Mutations in an antibody Fv against a PilZ domain-containing protein from Oceanospirillaceae

Target sequence: MVSNPVNQREHPRFQPRQTISCQDLDGRISGRVMNLSESGFMLMSNAPSDVNESLIFRLELPLTPPHQITITSETIWCQKSSYSDEYGIGIQITQIDDLAYAALRRFLGDTNQATAA

Starting Fv, numbered sequentially along each chain: VH: DVQLQESGPSLVKPSQTLSLTCSVTGDSITINRWSWIRKFPGNRLEYMGYVDANDNTYYNPSLKSRISITRDTSKNQYYLDLNSVTTEDTATYYCANNFFEYWGQGTLVTVSA VL: DIVLTQSPATLSVTPGNSVSLSCRASQSIEELLHWYQQKSHESPRLLIKFADDRESGIPSRFSGSGSGTDFTLSINSVETEDFGMYFCQQSYGGHKTFGGGTKLEIK

Here is the predicted structure of the unmutated complex.
Amino acid sequence: MVSNPVNQREHPRFQPRQTISCQDLDGRISGRVMNLSESGFMLMSNAPSDVNESLIFRLELPLTPPHQITITSETIWCQKSSYSDEYGIGIQITQIDDLAYAALRRFLGDTNQATAA
Amino acid sequence: DVQLQESGPSLVKPSQTLSLTCSVTGDSITINRWSWIRKFPGNRLEYMGYVDANDNTYYNPSLKSRISITRDTSKNQYYLDLNSVTTEDTATYYCANNFFEYWGQGTLVTVSA
Amino acid sequence: DIVLTQSPATLSVTPGNSVSLSCRASQSIEELLHWYQQKSHESPRLLIKFADDRESGIPSRFSGSGSGTDFTLSINSVETEDFGMYFCQQSYGGHKTFGGGTKLEIK
Repeated sequence: MVSNPVNQREHPRFQPRQTISCQDLDGRISGRVMNLSESGFMLMSNAPSDVNESLIFRLELPLTPPHQITITSETIWCQKSSYSDEYGIGIQITQIDDLAYAALRRFLGDTNQATAA
Repeated sequence: DVQLQESGPSLVKPSQTLSLTCSVTGDSITINRWSWIRKFPGNRLEYMGYVDANDNTYYNPSLKSRISITRDTSKNQYYLDLNSVTTEDTATYYCANNFFEYWGQGTLVTVSA
Repeated sequence: DIVLTQSPATLSVTPGNSVSLSCRASQSIEELLHWYQQKSHESPRLLIKFADDRESGIPSRFSGSGSGTDFTLSINSVETEDFGMYFCQQSYGGHKTFGGGTKLEIK
């Protein structure tokens, strides 16, 4: 069951040109970011997440110099791959501090680092 | 579109509690931070604080003993309570979203005997 | 507290001319400085975030620059709708602060 988000904005998604590693604070979920926006991302992980689970992720943005950001999130969907033991996980960002948001915005605006999906 | 609207009394007596409501449409208050800002006579703006997605709060140190910011996610509303007001708390009060992209219309609150 | 000092306090300009508004921080705030416009009887309107990132819907005649302690809002070819108050605001510190404002007026 997907709760209908009340009046949420959609942001453009970008595919990173370099692997962005992603790990929750407890280390249970780790993987790579497949696409990313100001409001969310999709990751491929070896571990599942339950819908509506709240997690804090660390993302390694490939900026110069590399920059780790921390975000608070909610799992929107999780699907097991038909051809591997991986899970696709759709994540909504629910909280991000100003410095991390600035770094995210710099990354998304850098056409050498991300392409529009 | 995201819209915020302040509501509450326009006149409060000294020593009472100023209580305001921010009603939000077009976005969910369960995500991000939701802030209160006030503007004094003479155009000075002061950040008051926020409540976030986990009910954590930040309060301006100058107000910390008197301020409370809370929310009701079922109504998509958040609230300001400012205790023990004086005439120096006379200001226009605004609510604003994360990163202050959207502001309410503002409500003038006068503190007077 | 991080103090933001805006200058000049008042700036008189003939429409069509260009202006620059200054905001100086009492310590480095990196690029975490934001600009707002407030016209009479209106709420503040975000113009520029993170020093130079123009908000969606803001005319291209508005631009921002600077980092560290010295920041500038530029308005190329001022239009009559641009008159009003302009505030800078920093989000580097735990406590956000605003500058005292610059009044842009016709003359």

All structures and binding outcomes here are computer predictions, not measurements.

1. Three light-chain mutations were combined: leucine 32 to phenylalanine, glycine 93 to serine and lysine 96 to tyrosine. Leu32 had rested against target Leu99, Lys96 had grazed target Asp98, and Gly93 had no consistent contact. The calculation disfavored the variant, and the starting design remained the baseline. No reliable pose emerged; the aromatic rings may have crowded the target helix, but no mutation could be singled out.

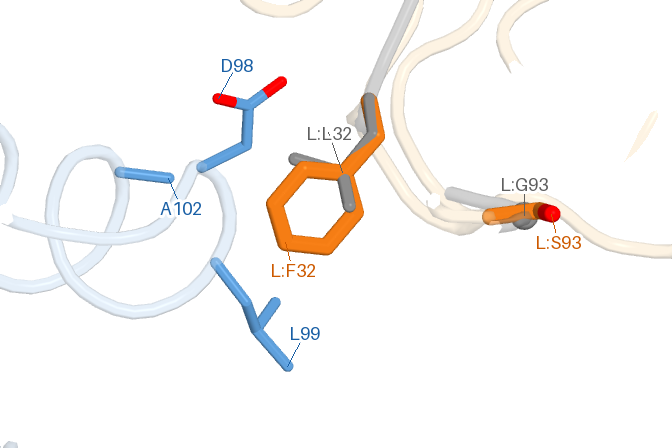
Light-chain leucine 32 to phenylalanine and glycine 93 to serine, overlaid on the baseline pose near target Asp98, Leu99 and Ala102, with old side chains gray, new ones orange and target residues blue. Each close-up shows one of several predicted models, with close polar atoms joined by dashes; some don't hold up in repeat predictions, and the text doesn't count them.

2. Light-chain serine 91, which lay against target Asp98 and hydrogen-bonded to it, was changed to leucine. This was disfavored, and the complex could not be modelled with confidence. Leucine lacks a hydroxyl and probably left the carboxylate facing hydrocarbon.

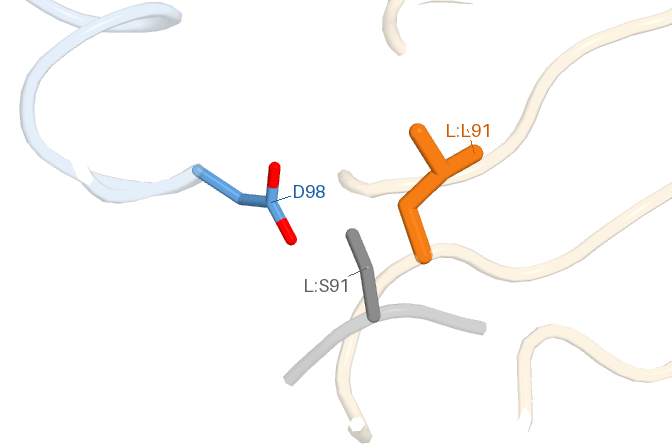
Light-chain serine 91 to leucine, beside target Asp98.

3. Heavy-chain isoleucine 31 to leucine and asparagine 54 to glutamine accompanied light-chain serine 91 to aspartate. Ile31 had lain against target Gln92 and Thr94, Asn54 had brushed Thr72, and Ser91 had bonded to Asp98. The combination was disfavored and gave no dependable pose. Repulsion between the new aspartate and target Asp98 was plausible, although the heavy-chain mutations could also have contributed.

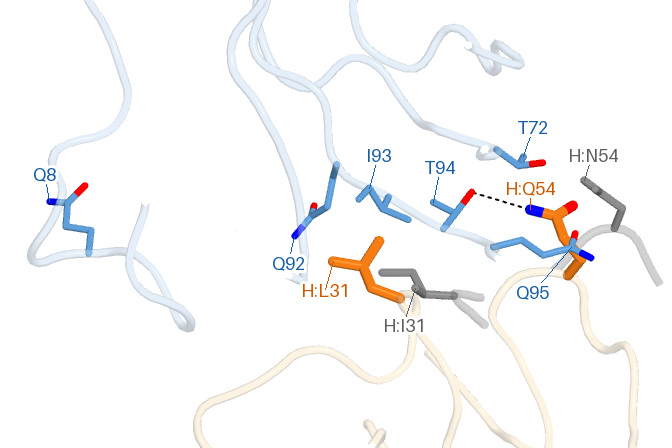
Heavy-chain isoleucine 31 to leucine and asparagine 54 to glutamine, near target Thr72, Gln92 and Thr94.

4. Light-chain serine 91, the partner of target Asp98, was mutated to tyrosine. The calculation disfavored it and left the binding geometry uncertain. Tyrosine carries its hydroxyl beyond a bulky ring, so the site apparently needed a small donor, which none of the three replacements supplied.

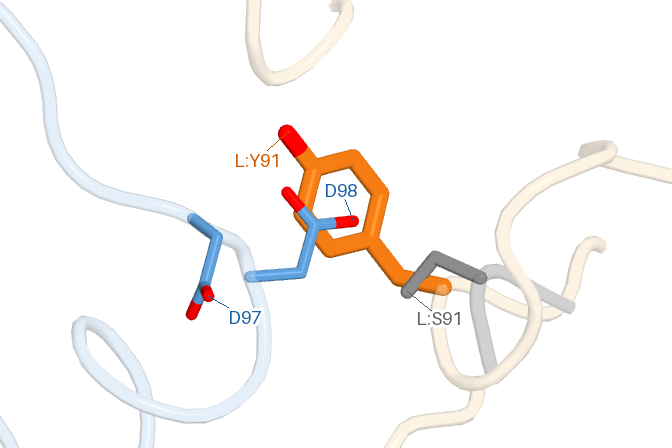
Light-chain serine 91 to tyrosine, overlaid on the baseline pose near target Asp97 and Asp98.

5. Heavy-chain arginine 33, in marginal contact with target Gln95, was changed to lysine. This variant was favored and became the baseline. Lysine touched Gln95 just as lightly, so the contacts did not explain the gain. Its slimmer positive group may have fitted better near the target's acidic Asp97 and Asp98.

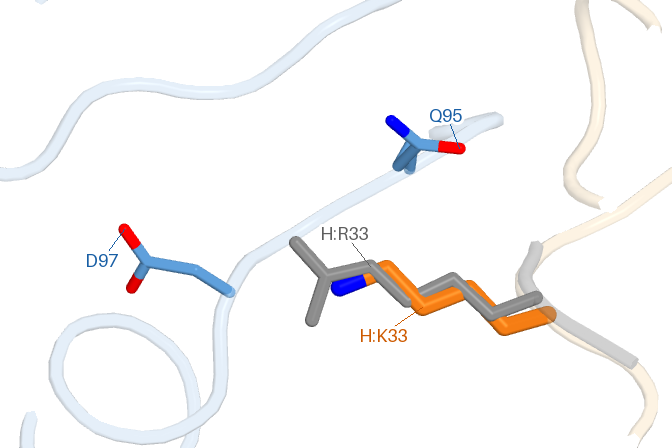
Heavy-chain arginine 33 to lysine, near target Gln95 and Asp97.

6. Heavy-chain asparagine 32, joined to target Thr94 by a hydrogen bond between backbones, was mutated to glycine. The mutation was disfavored. That bond, needing no side chain, survived, but heavy-chain Asn76 and Tyr102 lost their packing against target Val6 and Arg9, respectively. Glycine may have loosened the loop in this setting.

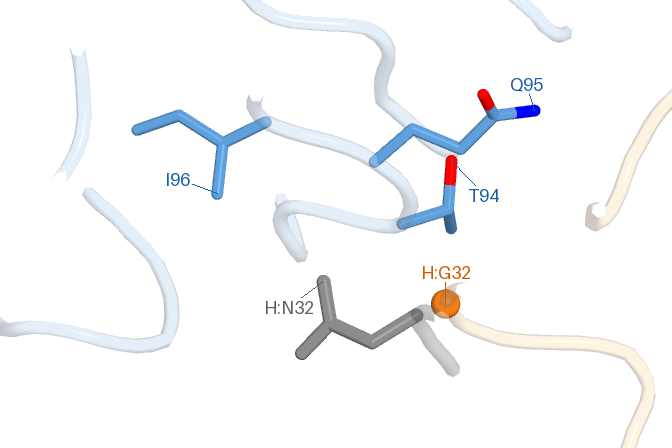
Heavy-chain asparagine 32 to glycine, beside target Thr94, Gln95 and Ile96.

7. Heavy-chain aspartate 52 to glutamate and phenylalanine 99 to isoleucine were combined with light-chain leucine 32 to isoleucine. Asp52 had hydrogen-bonded to target Gln95, Phe99 had covered Asp98 and Tyr101, and Leu32 had met Asp98 and Leu99. The calculation strongly disfavored this variant and found no trustworthy pose. Though chemically mild, the mutations reshaped three contacting side chains at once, probably spoiling a close fit.

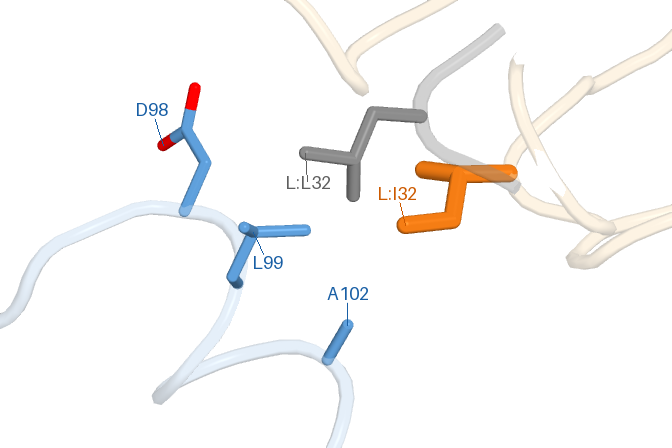
Light-chain leucine 32 to isoleucine, near target Asp98, Leu99 and Ala102.

8. Heavy-chain phenylalanine 100, which had no lasting contact with the target, was changed to glycine. The variant was favored and replaced the baseline. Gly100 made no steady contact either, but target Asp98 gained a salt bridge from heavy-chain Lys33 and a hydrogen bond from heavy-chain Asn98, while light-chain Phe50 packed against target Arg105. The heavy chain lost its packing on target Val6 and Arg9, and its Glu101 salt bridge to Arg9. Removing the ring probably let CDR-H3 settle toward the helix, outweighing those losses.

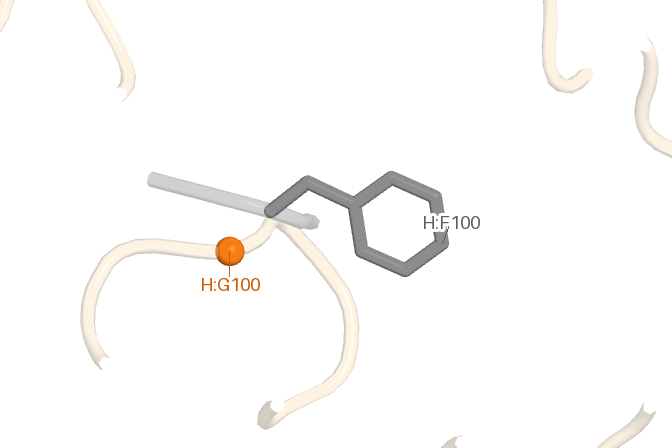
Heavy-chain phenylalanine 100 to glycine, with no target residue close enough to be drawn.

9. Heavy-chain asparagine 54, which skimmed target Thr72 and Gln95, was mutated to leucine. The calculation was indifferent, and the baseline stood. Leucine packed against Thr72, whose methyl group can suit a nonpolar neighbor, but the contact seemed to add little.

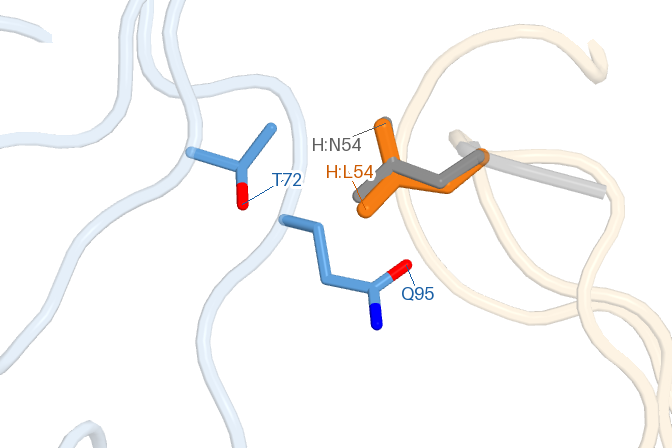
Heavy-chain asparagine 54 to leucine, near target Thr72 and Gln95.

10. The heavy chain received isoleucine 29 to serine, aspartate 52 to glutamate and asparagine 54 to lysine. Ile29 had no regular contact, Asp52 had packed against target Gln95, and Asn54 had grazed Thr72 and Gln95. The set was disfavored. Glu52 still met Gln95, while Ser29 and Lys54 made no steady contact. The pose moved, and target Thr94 lost both its packing with heavy-chain Ile31 and its backbone bond to Asn32. That loss was a likely cause, though not traceable to one mutation.

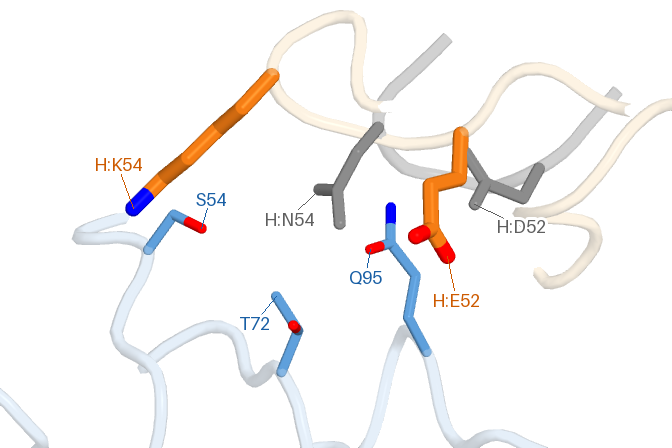
Heavy-chain aspartate 52 to glutamate and asparagine 54 to lysine, near target Ser54, Thr72 and Gln95.

11. Heavy-chain asparagine 32 to glycine was joined by light-chain arginine 54 to leucine and lysine 96 to tyrosine. Asn32 had held the backbone of target Thr94, Arg54 had no stable contact, and Lys96 by now formed a salt bridge with target Asp98. Strongly disfavored, the variant had no credible pose. Losing the charge pair may have mattered, but the lysine mutation was never tested alone.

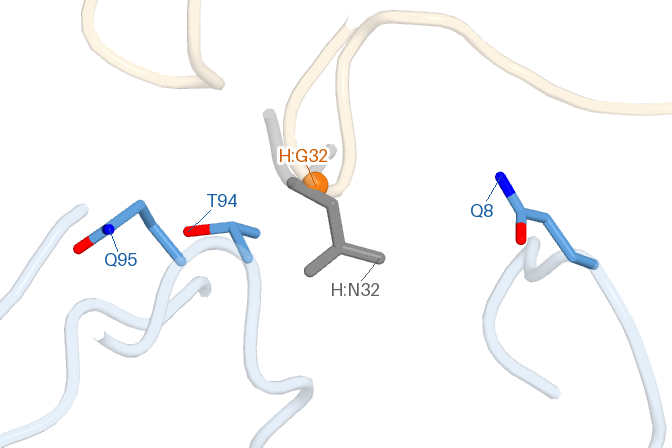
Heavy-chain asparagine 32 to glycine, near target Gln8, Thr94 and Gln95.

12. The heavy chain took asparagine 32 to glycine, asparagine 54 to leucine and asparagine 98 to glutamine. These asparagines had, respectively, bonded to the target's Thr94 backbone, brushed Thr72 and Gln95, and hydrogen-bonded to Asp98. The calculation favored the trio, which became the baseline. In a shifted pose, Gly32 kept the backbone bond, Leu54 packed on Thr72, and Gln98 bonded to both Asp98 and the backbone of target Ile96. Heavy-chain Lys33 switched its salt bridge from Asp98 to Asp97, and heavy-chain Ala53 lost its packing on Thr94. Glutamine's longer reach may have helped, since the other two mutations had brought no gain singly, but the improvement could be credited only to the combination.

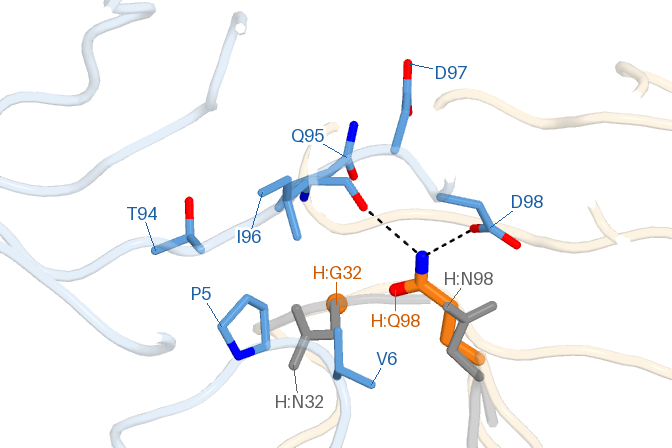
Heavy-chain asparagine 98 to glutamine and asparagine 32 to glycine, near target Thr94, Ile96, Asp97 and Asp98.

13. Three heavy-chain neighbors changed: aspartate 52 to threonine, alanine 53 to glutamine and leucine 54 to glutamine. The Asp52 side chain and Ala53 backbone had hydrogen-bonded to target Gln95, and Leu54 had leaned on Thr72. This variant was heavily disfavored, with no convincing pose. Disturbing both partners of Gln95 was a possible reason.

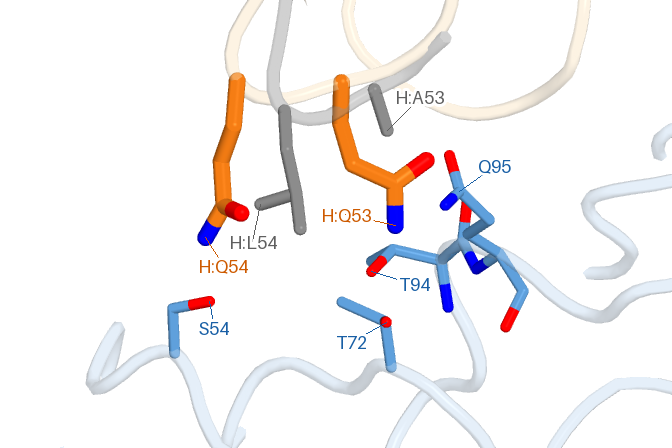
Heavy-chain alanine 53 to glutamine and leucine 54 to glutamine, overlaid on the baseline pose near target Thr72, Thr94 and Gln95.

14. Heavy-chain leucine 54, packed against target Thr72, was mutated to serine. It was neither favored nor disfavored, so leucine stayed. Serine only skimmed Thr72 and Gln95, the pose moved, and heavy-chain Glu101 regained its salt bridge with target Arg9. Packing at position 54 again appeared dispensable.

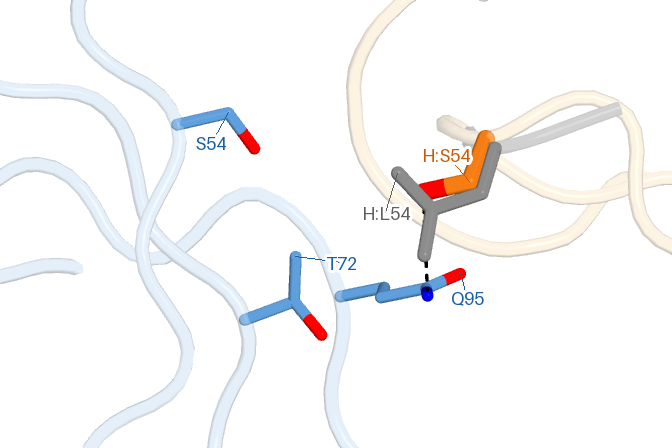
Heavy-chain leucine 54 to serine, near target Ser54, Thr72 and Gln95.

15. Light-chain glutamate 55, without a persistent target contact, was shortened to aspartate. The calculation showed no preference, and the baseline was kept. Although the pose shifted, aspartate preserved the charge and likewise found no steady partner, which probably explained the tolerance.

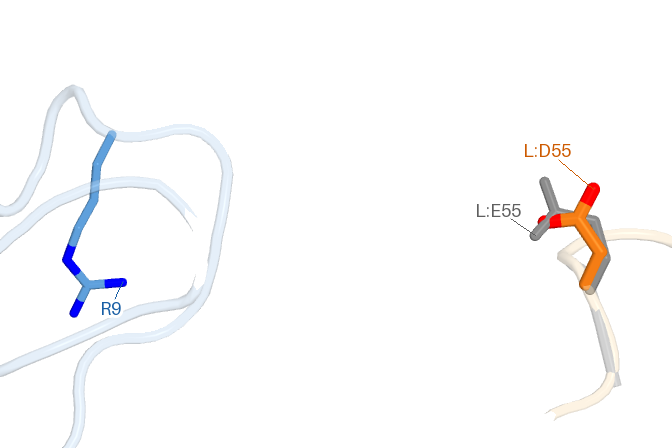
Light-chain glutamate 55 to aspartate, with target Arg9.

Variant 12 was the best design, strongly favored over the start, with a moderately confident predicted interface. It carried heavy-chain Gly32, Lys33, Leu54, Gln98 and Gly100, and an unchanged light chain.

Final sequence: VH: DVQLQESGPSLVKPSQTLSLTCSVTGDSITIGKWSWIRKFPGNRLEYMGYVDALDNTYYNPSLKSRISITRDTSKNQYYLDLNSVTTEDTATYYCANQFGEYWGQGTLVTVSA VL: DIVLTQSPATLSVTPGNSVSLSCRASQSIEELLHWYQQKSHESPRLLIKFADDRESGIPSRFSGSGSGTDFTLSINSVETEDFGMYFCQQSYGGHKTFGGGTKLEIK

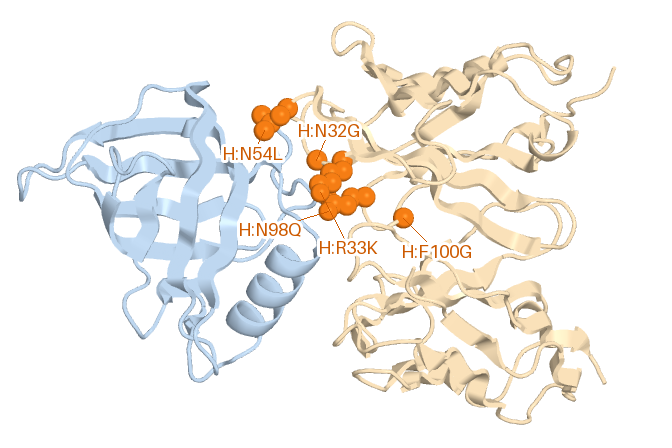
The final complex, with the target pale blue, the Fv pale orange and the mutated side chains as orange spheres.

The predictions favor surrounding the target's Asp97 and Asp98 with positive charges and hydrogen-bond donors: lysine at heavy-chain 33 and light-chain 96, glutamine at heavy-chain 98, and a small serine at light-chain 91. Glycine at heavy-chain 100 appears to assist indirectly. Along the target helix, heavy-chain Phe99 and light-chain Leu32 and Phe50 supply nonpolar packing around Leu99, Tyr101 and Ala102, while light-chain Asp53 and Glu31 pair with Arg105 and Arg106, although none was tested singly. The target strand is held at Thr94 by heavy-chain Ile31 and the backbone of residue 32, and at Gln95 by heavy-chain Asp52 and the Ala53 backbone.

Heavy-chain 54 accepts asparagine, leucine or serine, and contacts with target Arg9 appear expendable. The predictions argue against bulk, and probably negative charge, at light-chain 91, against glycine at heavy-chain 32 on its own, and against combinations that remove light-chain Lys96 or disturb the partners of target Thr94 and Gln95.